Changes to a nanobody designed against a DUF4180 domain-containing protein

The target is a DUF4180 domain-containing protein: MTIRTIQHNAVTLARVESETVLITDTESALDLMATVQYQTQSRCLIVDSNAFDARFFDLKTRLAGDILQKFVTYQVKLAIIGDFSIYSSKSLQDCIRESNQGRDIFFVRDEREAIAKLSR

The starting nanobody, numbered sequentially along its chain: QWQLVESGGGLVQAGGSLRLSCTASGFTLSSYLTGWYRQTAGNEREWVAFIERSGSTTYADSVKGRFTISRDNAKNTVYLQMNSLKPEDTAVYYCATQDRRILFGLSWGQGTPVTVSS

All structures and outcomes here are computed predictions, not measurements, and real binding may differ.

The first variant puts arginine in place of the binder's Ile102, a CDR3 residue with no consistent target contact. Following this change, the target is predicted to be bound far better than by the starting design. Arg102 forms a salt bridge with the target's Glu98, so the gain probably comes from a charge pairing that isoleucine cannot offer. This becomes the working design.

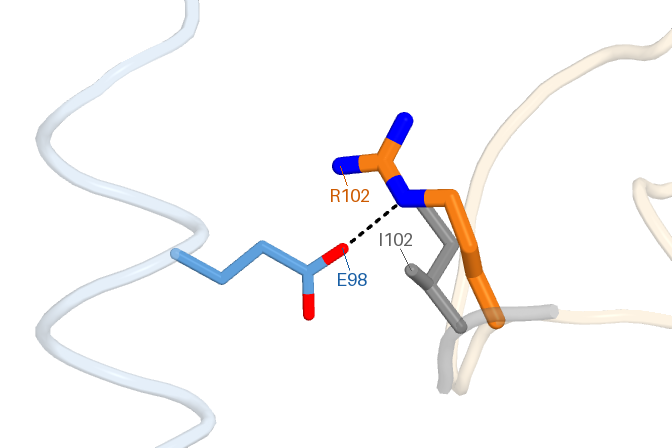
Arginine (orange) in place of Ile102 (gray), with the target's Glu98 (blue). The close-ups each come from a single predicted structure, whose polar contacts are dashed; a bond that most other predictions lack is treated as absent in the text.

Next come valine in place of Leu29, proline in place of Leu103 and tryptophan in place of Phe104. Leu29, in CDR1, has no lasting contact. In CDR3, Leu103 touches the target's Leu59 and Gly65, and Phe104 its Leu68, Gln69, Val72 and Ile105. Against the working design, this is predicted to be a far poorer binder. It has no reliable placement on the target. Proline may distort the loop, but no change is isolated.

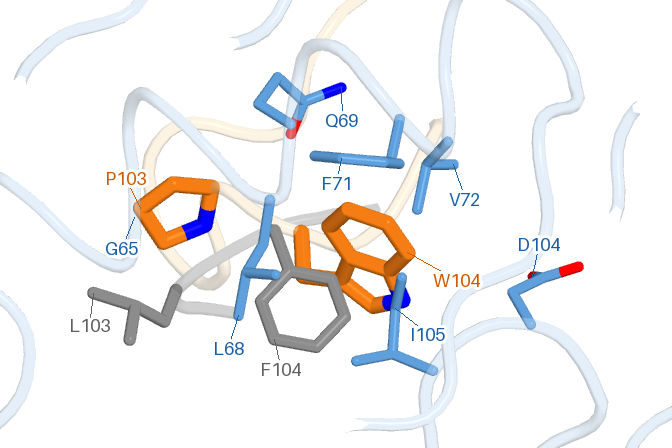
Tryptophan at 104 and proline at 103, overlaid on the earlier pose, with target Leu68, Gln69, Val72 and Ile105.

Tryptophan in place of Phe104 is then tried alone, at that same largely hydrophobic patch. The binder bearing it is expected to stick about as well as the working design, which keeps phenylalanine. The larger ring retains the target's Leu68 and Gln69 but exchanges Val72 and Ile105 for Ala64 and Phe107, apparently an even trade.

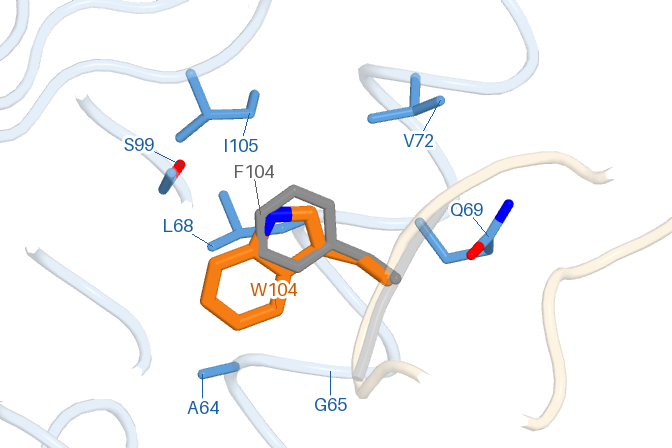
Tryptophan in place of Phe104, with target Ala64, Leu68, Gln69, Val72 and Ile105.

Aspartate goes in place of Leu106, a CDR3 residue resting on the target's Val72. The modeling suggests that this greatly loosens binding. No dependable complex emerges, plausibly because a charged group is costly to bury against valine.

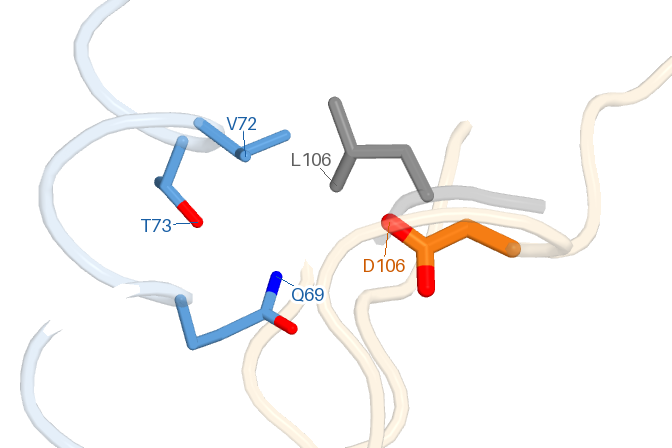
Aspartate in place of Leu106, overlaid on the earlier pose, with target Gln69, Val72 and Thr73.

In CDR2, tryptophan goes in place of Phe50, which lies against the target's Thr73 and Tyr74. Following this change, the target is predicted to be bound far worse. Trp50 keeps only Thr73, the binder's Leu33 loses that threonine, and framework Arg45 and Trp47 lose backbone hydrogen bonds to the target's Gln75. The bulkier ring probably unsettles this area, despite a new salt bridge from binder Glu44 to target Lys77.

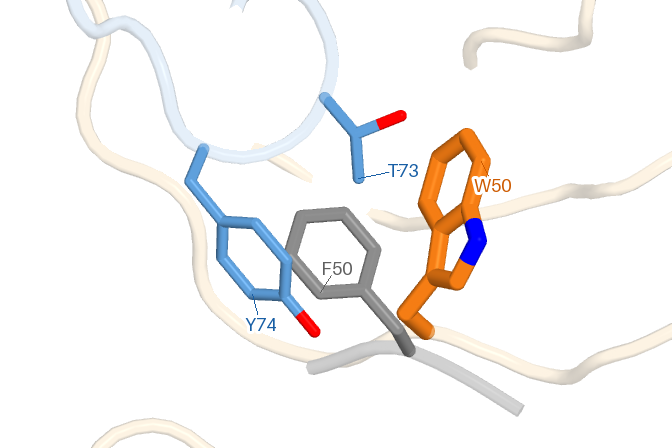
Tryptophan in place of Phe50, with target Thr73 and Tyr74.

Tyrosine in place of Phe104 adds a hydroxyl to the ring touching the target's Leu68, Gln69, Val72 and Ile105. Predicted binding is essentially unchanged, and the change is not kept. Tyrosine preserves those contacts and hydrogen bonds to the target's Ser99, while binder Leu103 loses target Leu59, perhaps canceling any benefit.

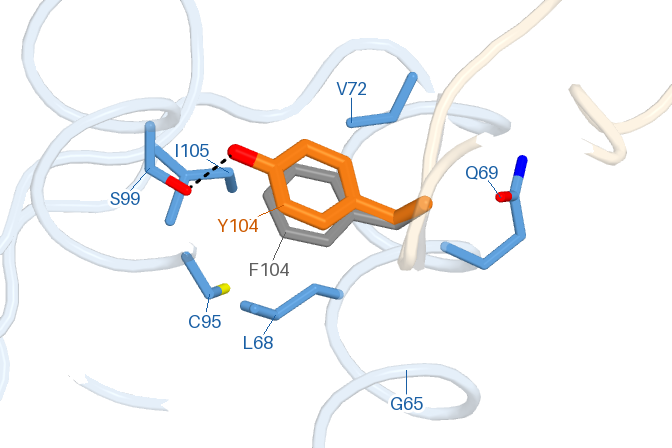
Tyrosine in place of Phe104, with target Leu68, Gln69, Val72, Ser99 and Ile105.

Another variant combines glutamate in place of Gln98, aspartate in place of Arg101 and tryptophan in place of Phe104, all in CDR3. Gln98 touches the target's Gln69, Arg101 has no stable partner, and Phe104 occupies the hydrophobic patch. This binder is expected to stick better than the working design, and replaces it.

Trp104 now contacts the target's Ala64, Leu68, Gln69, Cys95, Ser99, Ile105 and Phe107, and hydrogen bonds to Ser99. The binder's Glu98 still touches Gln69, and Asp101 stays free. Binder Arg102 lies against the target's own Glu98, while framework Glu44 pairs with target Lys77 and framework Trp108 meets target Gln75. The backbone bonds to Gln75 go, as does a salt bridge from binder Glu52 to target Lys70. Since tryptophan alone is neutral, the other changes may help seat it, but none can be credited separately.

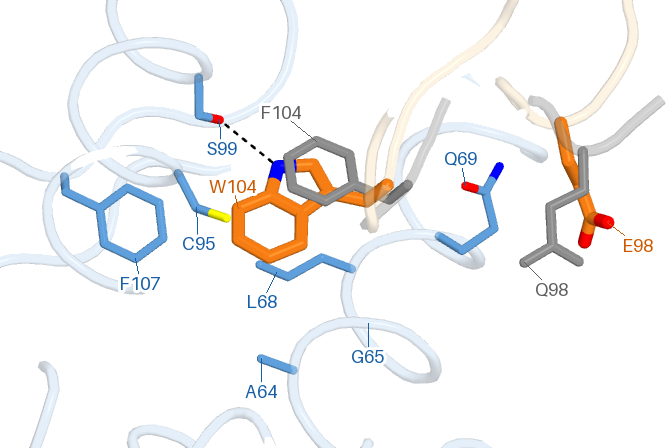
Tryptophan at 104 and glutamate at 98, with target Ala64, Leu68, Gln69, Cys95, Ser99 and Phe107.

Leucine goes in place of Thr58, a CDR2 residue that only grazes the target's Tyr74. The modeled complex suggests no real change in binding, so threonine stays. Leucine makes fuller contact with Tyr74, but this seems to add little.

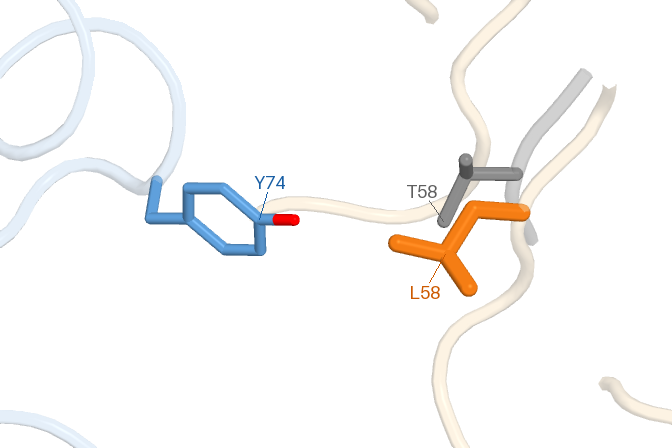
Leucine in place of Thr58, with target Tyr74.

Phenylalanine in place of Leu103, isoleucine in place of Trp104 and isoleucine in place of Gly105 come together. Leu103 touches the target's Leu59, Trp104 covers the hydrophobic patch, and Gly105 makes a backbone hydrogen bond to the target's Gln69. Following these changes, the target is predicted to be bound far worse. The binder's position is uncertain; losing the ring at 104 and crowding the glycine site are both plausible causes.

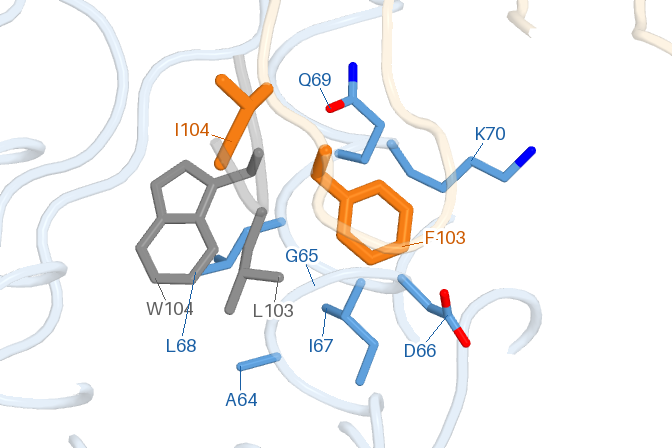
Isoleucine at 104 and phenylalanine at 103, overlaid on the earlier pose, with target Ala64 through Lys70.

The next variant has leucine in place of the binder's Glu98, leucine in place of Arg102 and proline in place of Leu103. The old residues touch the target's Gln69, Glu98 and Leu59, respectively. The combination is predicted to leave a far poorer binder. Leu98 keeps Gln69, Leu102 meets the target's Cys95, Glu98 and Ser99, and Pro103 meets Cys95, but Gly105 loses its hydrogen bond. Lost charge pairing or an altered backbone could outweigh the added contacts.

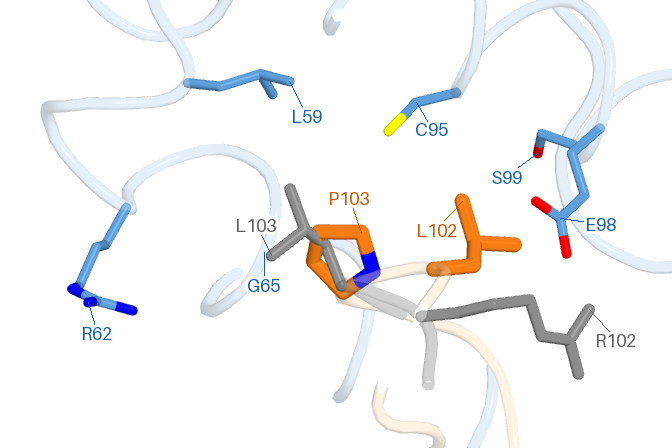
Proline at 103 and leucine at 102, with target Leu59, Cys95, Glu98 and Ser99.

Valine in place of Gly105 adds a side chain where the binder hydrogen bonds to the target's Gln69. This binder is expected to stick far worse than the working design. The bond disappears, valine only brushes the target's Gln69 and Val72, and binder Arg102, Leu103 and Trp104 lose contacts too. The loop probably needs glycine's small size or backbone freedom to lie close to the target helix.

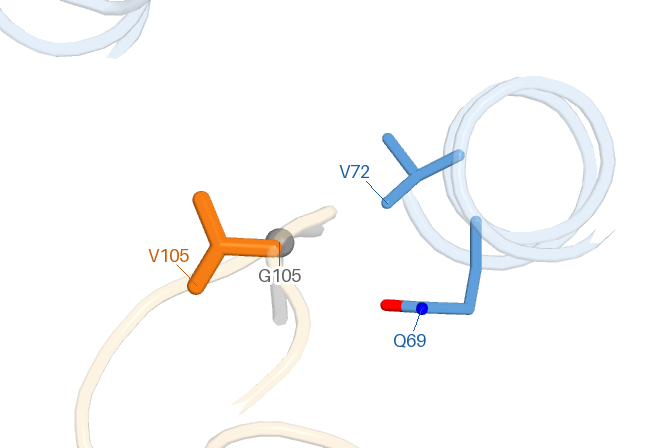
Valine in place of Gly105, with target Gln69 and Val72.

Tyrosine goes in place of Leu103, which touches the target's Leu59. The modeled complex suggests binding stays about the same, and leucine is retained. Tyrosine keeps Leu59 and adds the target's Cys95, so this site seems to have room for a ring without rewarding it.

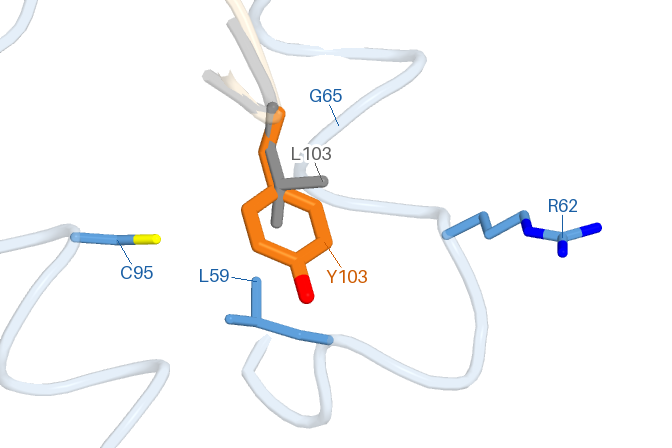
Tyrosine in place of Leu103, with target Leu59, Arg62, Gly65 and Cys95.

Next door, tyrosine goes in place of Arg102, the partner of the target's Glu98. Following this change, the target is predicted to be bound worse. Tyr102 finds no steady partner, and binder Trp104 loses the target's Ala64 and Phe107 and its bond to Ser99. New salt bridges, from binder Glu98 and Arg100 to target Lys70 and Asp66 respectively, apparently do not compensate. Arginine may help hold the loop in position.

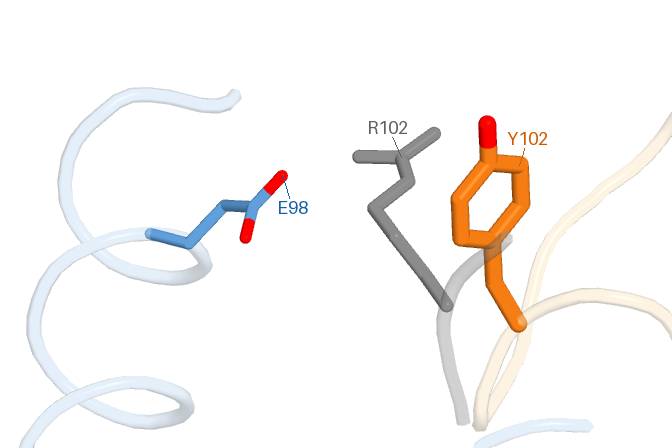
Tyrosine in place of Arg102, with target Glu98.

Serine goes in place of Phe50, whose ring meets the target's Thr73 and Tyr74. Against the working design, this is predicted to give a poorer binder. Serine scarcely reaches Thr73 and loses Tyr74. With tryptophan also disfavored, phenylalanine looks well sized for this spot.

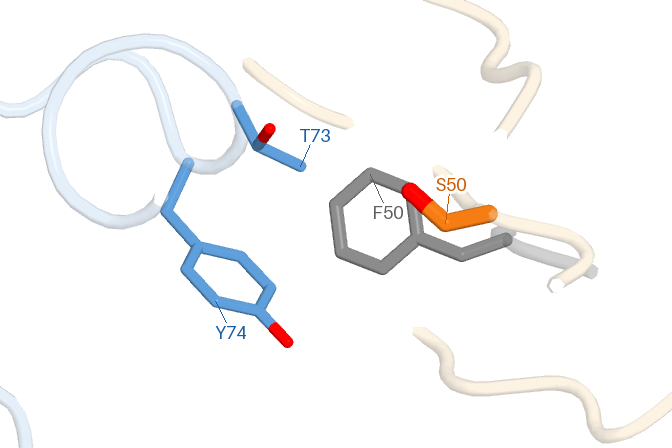
Serine in place of Phe50, with target Thr73 and Tyr74.

Leucine goes in place of Trp104, which spans the hydrophobic patch and bonds to the target's Ser99. The binder bearing it is expected to stick far worse. Leucine touches only the target's Leu68 and Gln69, and binder Arg102 and Leu103 lose their packing. Hydrophobicity alone seems insufficient without a broad ring.

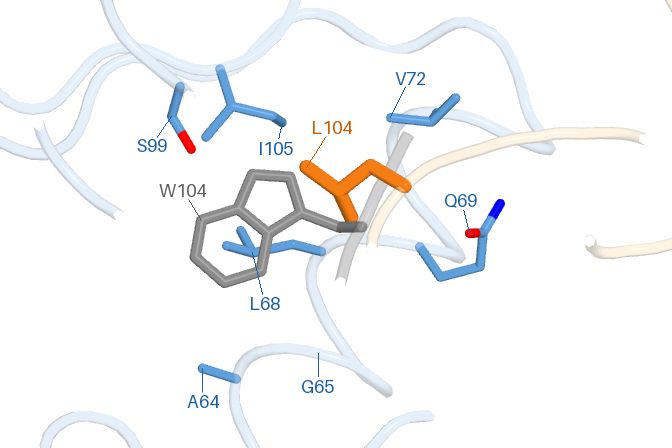
Leucine in place of Trp104, with target Ala64, Leu68, Gln69, Ser99 and Ile105.

Glutamine in place of Trp104 puts a polar side chain on that same patch. The modeled complex suggests much looser binding. The binder shifts, with Gln104 touching the target's Val72 and Ile105, hydrogen bonding to Ser99 and making a backbone bond to Gln69. Such bonds apparently cannot replace buried aromatic surface.

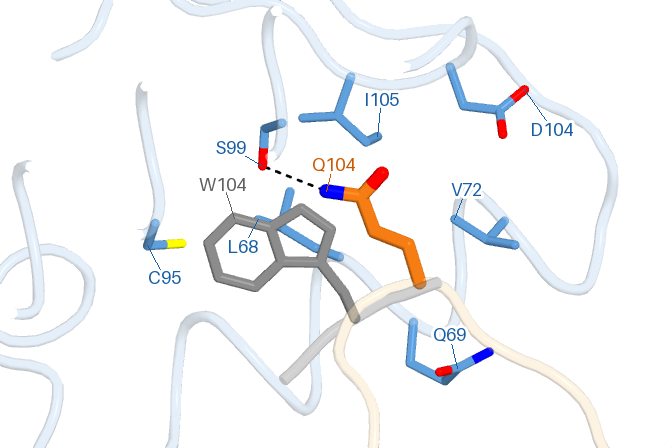
Glutamine in place of Trp104, with target Gln69, Val72, Ser99 and Ile105.

Isoleucine goes in place of Leu106, which sits on the target's Val72. Following this change, the target is predicted to be bound worse. Isoleucine touches both Val72 and Thr73, but binder Arg102 no longer lies against target Glu98, and Trp104 loses its bond to Ser99. Branching nearer the backbone may nudge the loop out of position.

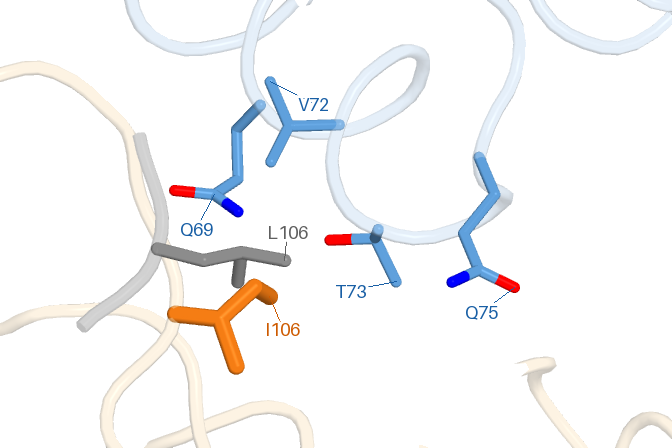
Isoleucine in place of Leu106, with target Gln69, Val72, Thr73 and Gln75.

Leucine in place of Phe50 is combined with histidine in place of the binder's Glu98 and glycine in place of Arg102. Phe50 touches the target's Thr73 and Tyr74, and the others its Gln69 and Glu98, respectively. The result is predicted to be a far poorer binder. No trustworthy arrangement is available to explain it, although positions 50 and 102 are each sensitive when changed alone.

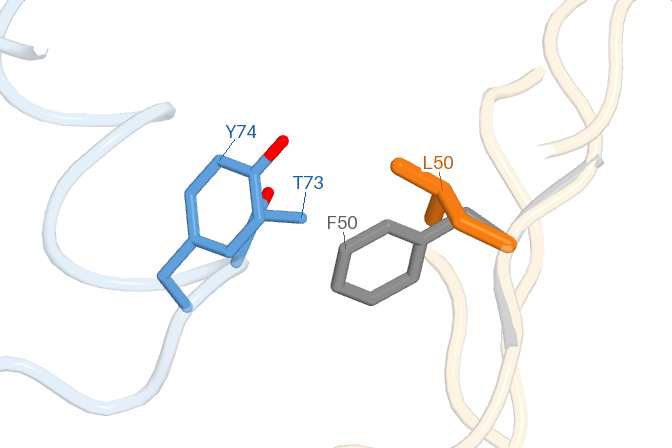
Leucine in place of Phe50, overlaid on the earlier pose, with target Thr73 and Tyr74.

Another variant carries serine in place of Leu29, phenylalanine in place of Trp104 and isoleucine in place of Leu106. Leu29 has no regular contact, Trp104 covers the hydrophobic patch, and Leu106 touches the target's Val72. This binder is expected to stick worse than the working design. Ser29 stays free and Ile106 keeps Val72, while Phe104 gains Val72 but lacks the target's Ala64, Cys95 and Phe107 and the Ser99 hydrogen bond. Isoleucine, unfavorable alone, may be enough to explain the decline.

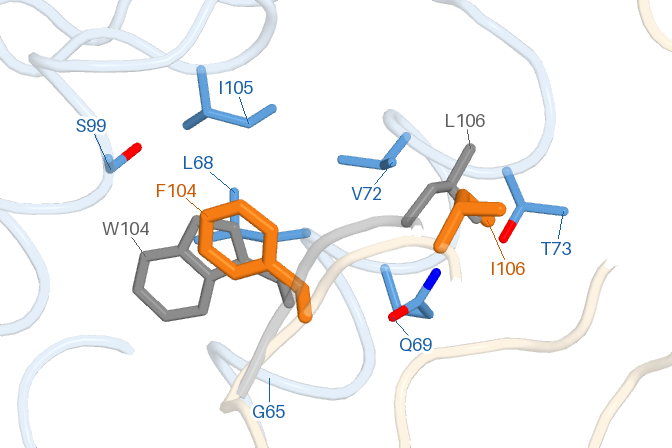
Phenylalanine at 104 and isoleucine at 106, with target Leu68, Gln69, Val72, Ser99 and Ile105.

The best design overall carries Glu98, Asp101, Arg102 and Trp104, has a confidently modeled interface, and is predicted to bind far better than the start: QWQLVESGGGLVQAGGSLRLSCTASGFTLSSYLTGWYRQTAGNEREWVAFIERSGSTTYADSVKGRFTISRDNAKNTVYLQMNSLKPEDTAVYYCATEDRDRLWGLSWGQGTPVTVSS

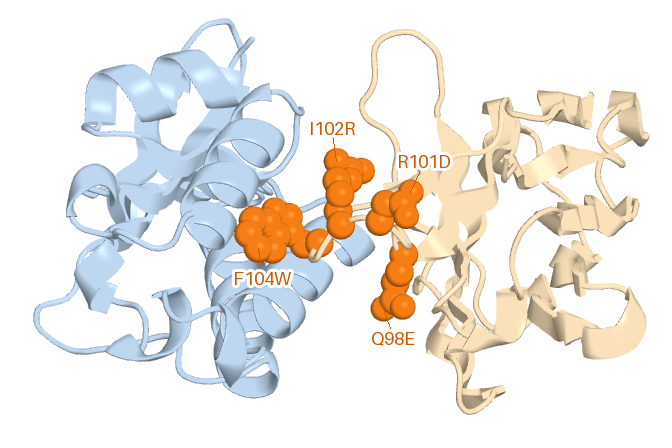
The final complex, with the target pale blue, the binder pale orange and the changed side chains as orange spheres.

For this target, the predictions favor a CDR3 with arginine at 102, facing the target's Glu98, and an aromatic ring at 104, on the patch around the target's Leu68 and Ile105. Phenylalanine, tyrosine and tryptophan start out comparable there, and the best combination has tryptophan alongside acidic residues at binder positions 98 and 101. Glycine is favored at 105 for the backbone bond to target Gln69, leucine at 106 against target Val72, and phenylalanine at 50 against target Thr73 and Tyr74. Binder Leu33, Tyr37, Trp47 and Trp108 also line the target's Thr73 to Gln75 stretch, though none is varied.

Tyrosine at 103 and leucine at 58 are tolerated without predicted gain. The predictions argue against nonaromatic residues at 104, branched side chains at 105, aspartate or isoleucine at 106, and a much larger or smaller residue at 50. Proline at 103 is also suspect, though it appears only alongside other changes.